The surface of bacterial acylphosphatase covered by this nanobody (VHH) was formed by two helical stretches and their neighbouring loops, with aromatic and aliphatic side chains lying among charged ones.

Target sequence: MVKKRMKIRIYGRVQGVSYRFEARTMARYLGVKGLVKNMADGSVYAEAEAGEKALGGFVSWCRKGPDFARVERVETEEMPVQGDDVFDIKL

Starting nanobody sequence: QLQLVESGGGLVQPGGSLRLSCEASGFLISNYPLGWYRQAPGKQRELVAFISPSGRTDYADSVKGRFTISRDNAKNTVYLQMNSLRPEDTAIYYCAALSVGSTSAEHYWGKGTPVTVSS

All structures and outcomes were computed, and none was confirmed by experiment. Numbering ran sequentially along each chain, without an antibody scheme. Each design was made by substitution in the best nanobody so far, called the incumbent.

The first design carried A105F in CDR3, where alanine grazed the target's Ser60, Trp61 and Lys64. The variant showed improved predicted binding and became the incumbent. Phe105 packed against those residues and target Met26, probably filling space that a methyl group could not.

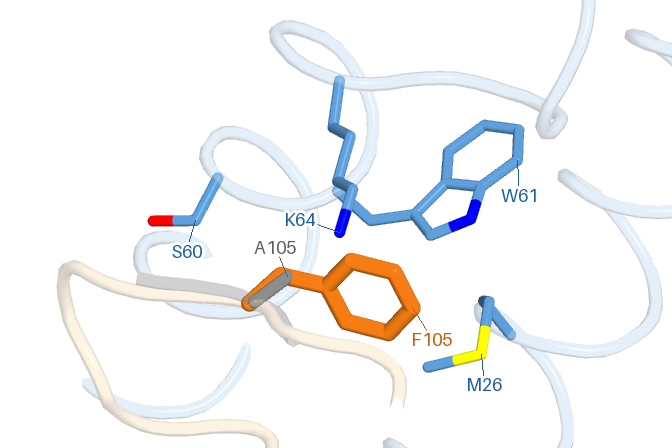
A105F beside target Met26, Ser60, Trp61 and Lys64, with the old side chain gray, the new one orange and target residues blue. Here and below, any dashes link polar atoms that lie close in one sampled model; the text follows the consensus of the predictions, so the two can differ.

The next design combined D58S in CDR2 with G101S in CDR3. Asp58 formed salt bridges with target Arg24 and Arg28 and a hydrogen bond with Thr25, while Gly101 brushed target Gly56, Gly57 and Ser60. Modelled affinity seemed about the same, and the incumbent stayed. Ser101 remained peripheral and Ser58 kept only the Thr25 bond, suggesting that the salt bridges were dispensable.

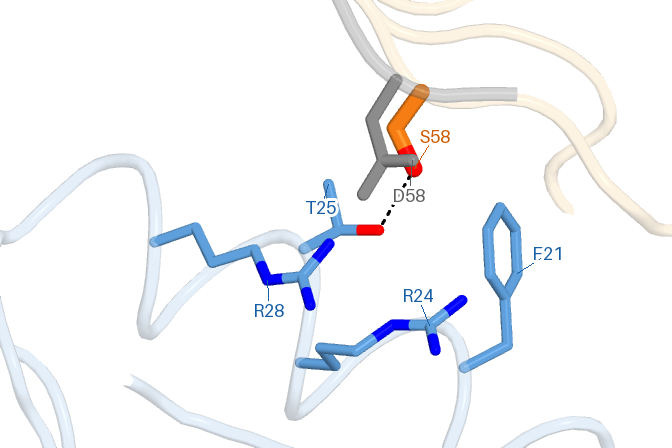
D58S beside target Phe21, Arg24, Thr25 and Arg28.

S104R replaced a CDR3 serine whose backbone hydrogen-bonded to target Ser60. Judged against the incumbent, it conferred essentially no change in predicted binding and was set aside. Arginine made the same bond, which required no particular side chain.

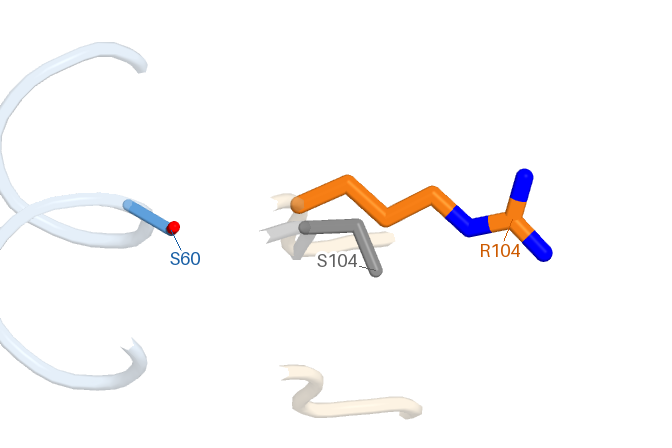
S104R beside target Ser60.

P33A removed a CDR1 proline that rested on target Tyr29. Computed affinity went down, so proline was retained. Alanine still touched Tyr29, which suggested that the shape or rigidity of the proline ring mattered beyond simple contact.

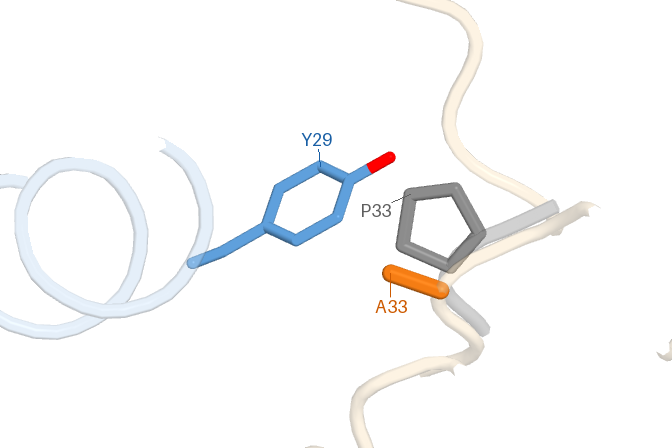
P33A beside target Tyr29.

H107R changed a CDR3 histidine that had no lasting contact with the target. Applied to the incumbent, it strongly favored predicted binding and was carried forward. Arg107 formed a salt bridge with target Glu22, hydrogen-bonded to the Gly65 backbone and lay against Pro66. Its length and positive charge probably let it engage groups that histidine could not.

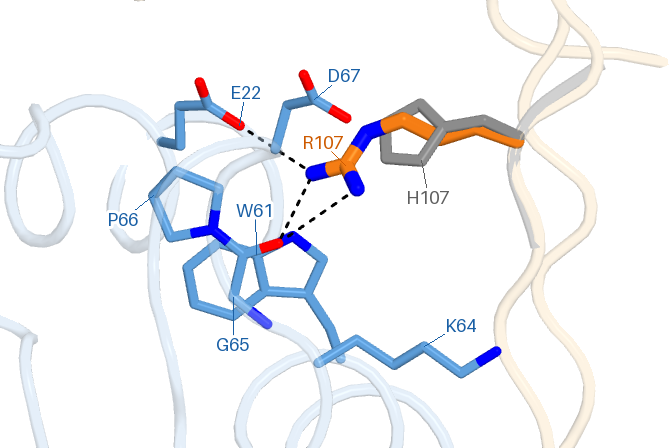
H107R beside target Glu22, Trp61, Lys64, Gly65, Pro66 and Asp67.

D58G removed the side chain that engaged target Arg24, Thr25 and Arg28. Relative to the incumbent, it greatly weakened the modelled association and was rejected. Glycine made no stable contact. Since serine had been tolerated, the likely cost was the lost Thr25 contact or a more flexible backbone.

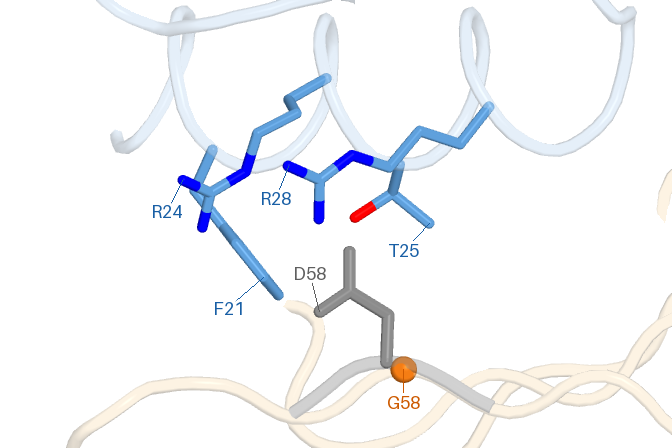
D58G beside target Phe21, Arg24, Thr25 and Arg28.

D58E and G101T together changed that same aspartate and the glycine skimming target Gly56, Gly57 and Ser60. The variant showed improved predicted binding and became the incumbent. Glu58 lay against target Thr25 and paired with Arg28, while Thr101 touched the target only lightly. These contacts did not explain the gain, and neither substitution could be credited alone.

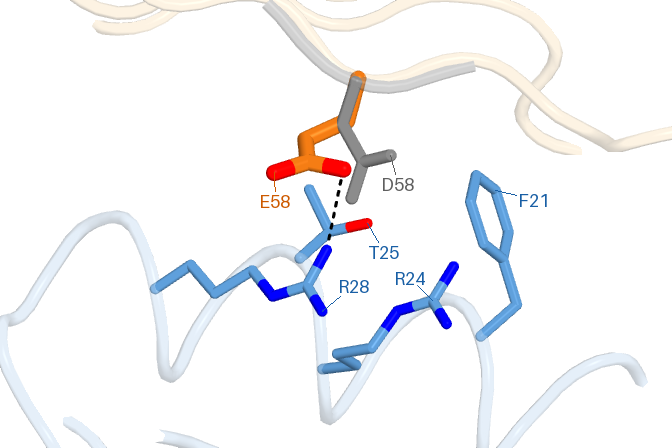
D58E beside target Phe21, Arg24, Thr25 and Arg28.

E58D was then paired with R107L, altering the glutamate at target Thr25 and Arg28 and the arginine at target Glu22, Gly65 and Pro66. Computed affinity appeared far lower, and the incumbent stood. Asp58 recovered its earlier contacts, but Leu107 found no steady partner, and binder Glu106 and Trp109 disengaged from target Lys64 and Asp67, respectively. Losing the arginine was the likelier cause, although this design did not isolate it.

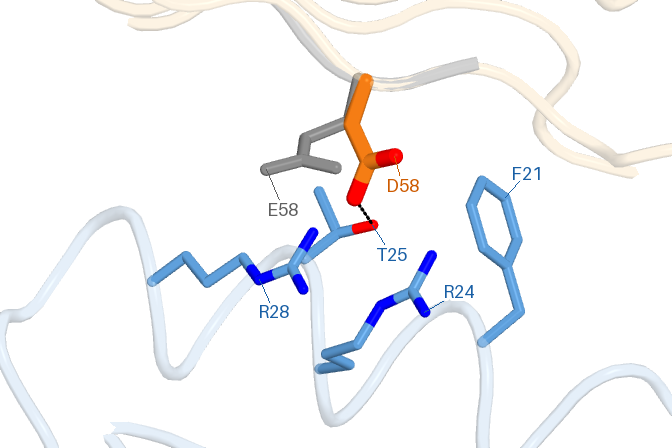
E58D beside target Phe21, Arg24, Thr25 and Arg28.

S52K and P53G changed adjacent CDR2 residues that both leaned on target Tyr29. The pair conferred greatly diminished predicted binding and was dropped. Lys52 still met Tyr29 and added a hydrogen bond to the target's Arg28 backbone, whereas Gly53 lost contact. Removing proline may have loosened the loop, though the bulkier lysine could also have contributed.

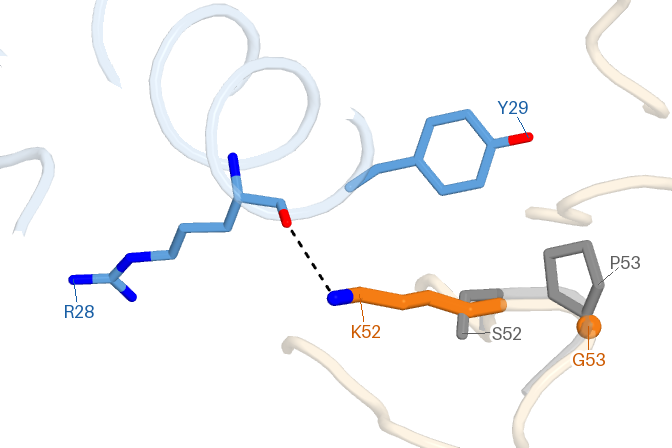
S52K and P53G beside target Arg28 and Tyr29.

P33I put a branched side chain in place of the CDR1 proline on target Tyr29. Modelled affinity went down sharply, and proline stayed. Isoleucine preserved the local contact, but binder Arg107 lost target Glu22 and Pro66, hinting that a changed fit here disturbed other parts of the interface.

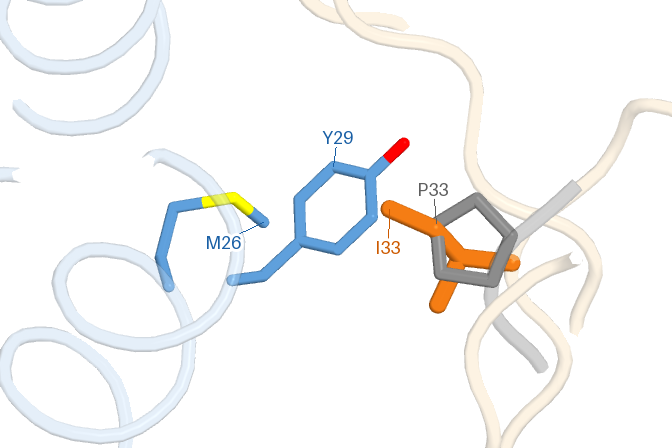
P33I beside target Met26 and Tyr29.

R107S replaced only the arginine that met target Glu22, Gly65 and Pro66. It strongly disfavored predicted binding and was discarded. Serine made no persistent contact, and binder Trp109 again left target Asp67. As with histidine and leucine, the side chain apparently lacked the reach and charge that suited this site.

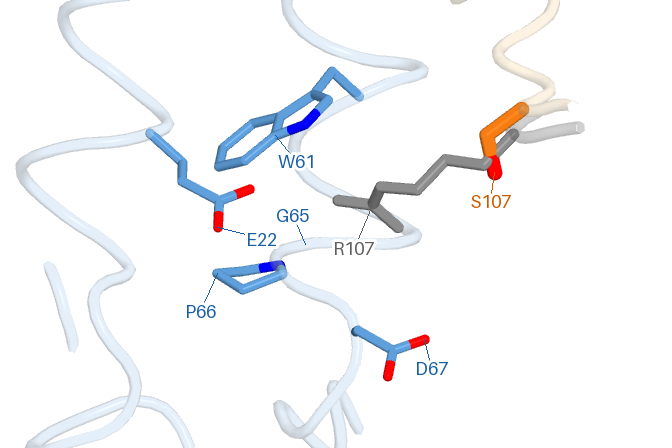
R107S beside target Glu22, Trp61, Gly65, Pro66 and Asp67.

F50K with R107S changed both that arginine and a CDR2 phenylalanine lying across target Thr25 and Tyr29. Together they greatly weakened the computed association and were not kept. The nanobody could not be placed reliably, so no new contacts could be assigned. Because R107S was costly by itself, the effect of Lys50 remained unknown.

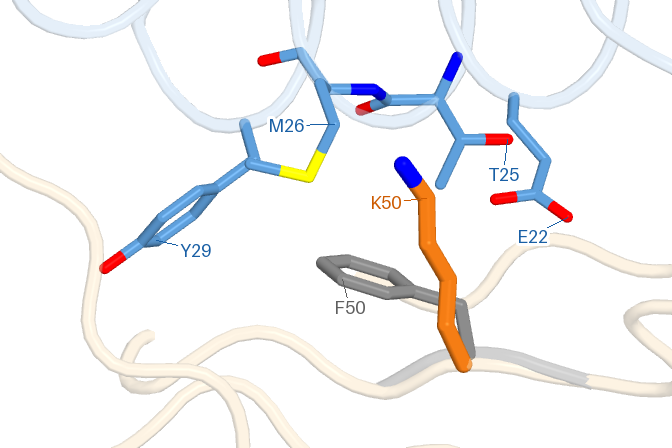
F50K, with the variant laid onto the earlier design's pose, beside target Glu22, Thr25, Met26 and Tyr29.

P33A and E106P altered the proline on target Tyr29 and a CDR3 glutamate salt-bridged to target Lys64. The variant showed much reduced predicted binding and was rejected. Its position on the target was too uncertain to interpret. P33A had already been unfavorable alone, and proline at 106 may also have distorted the loop between binder Phe105 and Arg107.

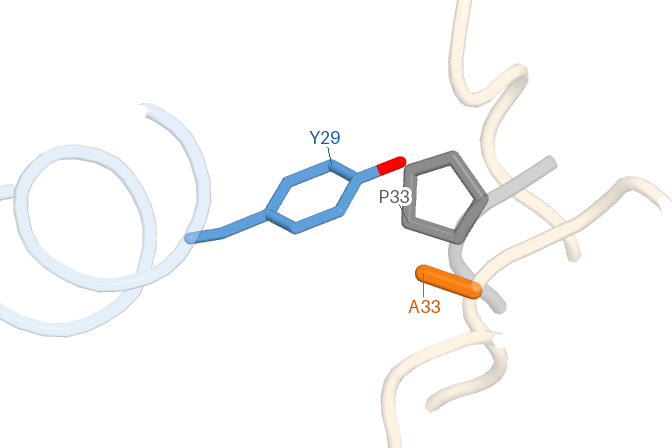
P33A beside target Tyr29.

E58D and S102Q changed the glutamate at target Thr25 and Arg28 and a CDR3 serine touching target Lys53. Modelled affinity seemed about equal to that of the incumbent, which remained. Asp58 still engaged Thr25 and Arg28, while Gln102 kept the Lys53 contact and bonded through its backbone to target Ser60. Either acid might have served at 58, or the two effects might have cancelled.

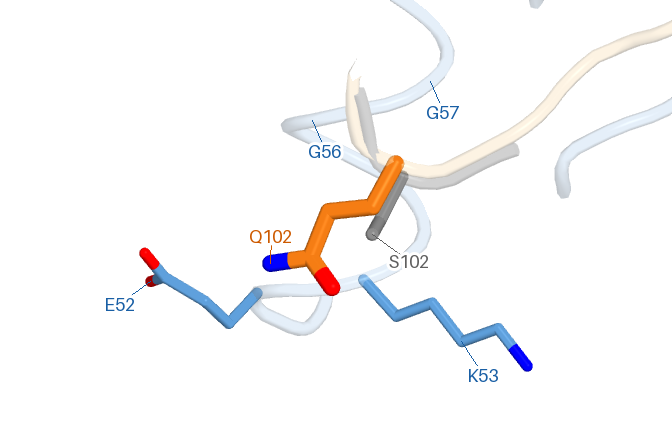
S102Q beside target Glu52, Lys53, Gly56 and Gly57.

V100Q and S102E replaced a CDR3 valine seated on target Leu30 and Gly57 and the serine next to target Lys53. They conferred no clear change in predicted binding and were not adopted. Gln100 kept the packing, reached target Met26 and hydrogen-bonded to Ser60 and the Gly57 backbone; Glu102 gained a salt bridge with Lys53 and a backbone bond to Gly57. However, binder Thr103 and Phe105 lost contact with Ser60. That loss, with the cost of stripping water from polar groups, may have offset the gains.

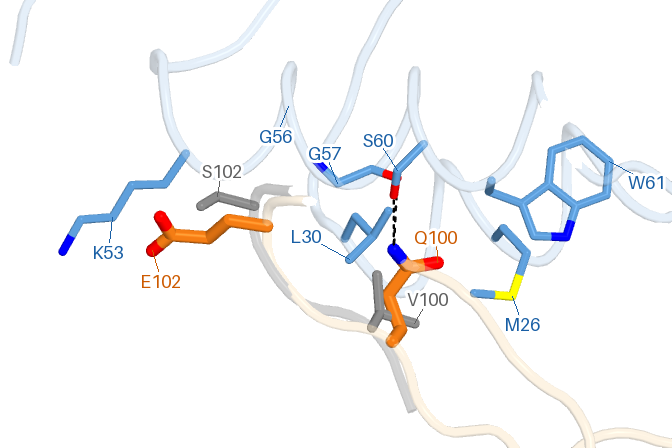
V100Q and S102E beside target Met26, Leu30, Lys53, Gly57 and Ser60.

P33H introduced an aromatic ring where proline met target Tyr29. Computed affinity fell steeply, and the incumbent was retained. Histidine packed against Tyr29 and hydrogen-bonded to it, but binder Pro53, Phe50 and Leu47 lost their respective contacts with target Tyr29, Thr25 and Phe21. The larger ring probably forced a rearrangement that new contacts could not repay.

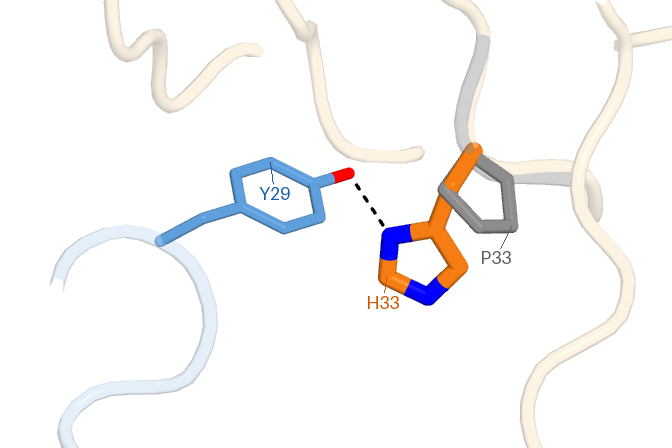
P33H beside target Tyr29, with the old binder laid onto the new pose.

E106R reversed the charge of the glutamate paired with target Lys64. It was roughly binding-neutral in the prediction, leaving the incumbent in place. Arg106 made no steady contact, so the salt bridge had apparently contributed little, as is common for ion pairs exposed to water.

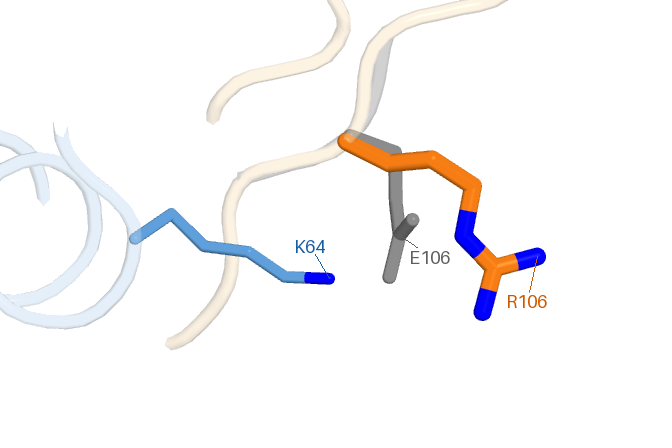
E106R beside target Lys64.

The best design overall carried D58E, G101T, A105F and H107R. It ranked far above the start in predicted binding, with a confidently modelled interface.

Final nanobody sequence: QLQLVESGGGLVQPGGSLRLSCEASGFLISNYPLGWYRQAPGKQRELVAFISPSGRTEYADSVKGRFTISRDNAKNTVYLQMNSLRPEDTAIYYCAALSVTSTSFERYWGKGTPVTVSS

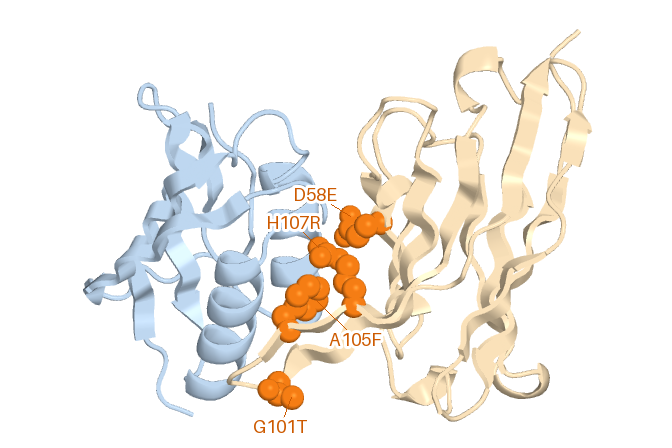
The whole final complex, with the target pale blue, the binder pale orange and side chains that differ from the start as orange spheres.

Taken together, the predictions favored a CDR3 with a long, positive arginine at 107, reaching target Glu22, Gly65 and Pro66, and an aromatic ring at 105, against target Ser60, Trp61 and Lys64. Around target Tyr29 they favored proline at binder position 33 and an intact Ser52 and Pro53 pair. At 58 they favored a side chain able to contact target Thr25, with glutamate accompanying Thr101 in the best design. Binder positions 100, 102, 104 and 106 tolerated some polar or charged replacements, but extra polar bonds there brought no clear predicted gain. The changes to avoid were shorter, uncharged residues at 107, glycine at 58, and replacement of Pro33, whether by a smaller, branched or aromatic residue.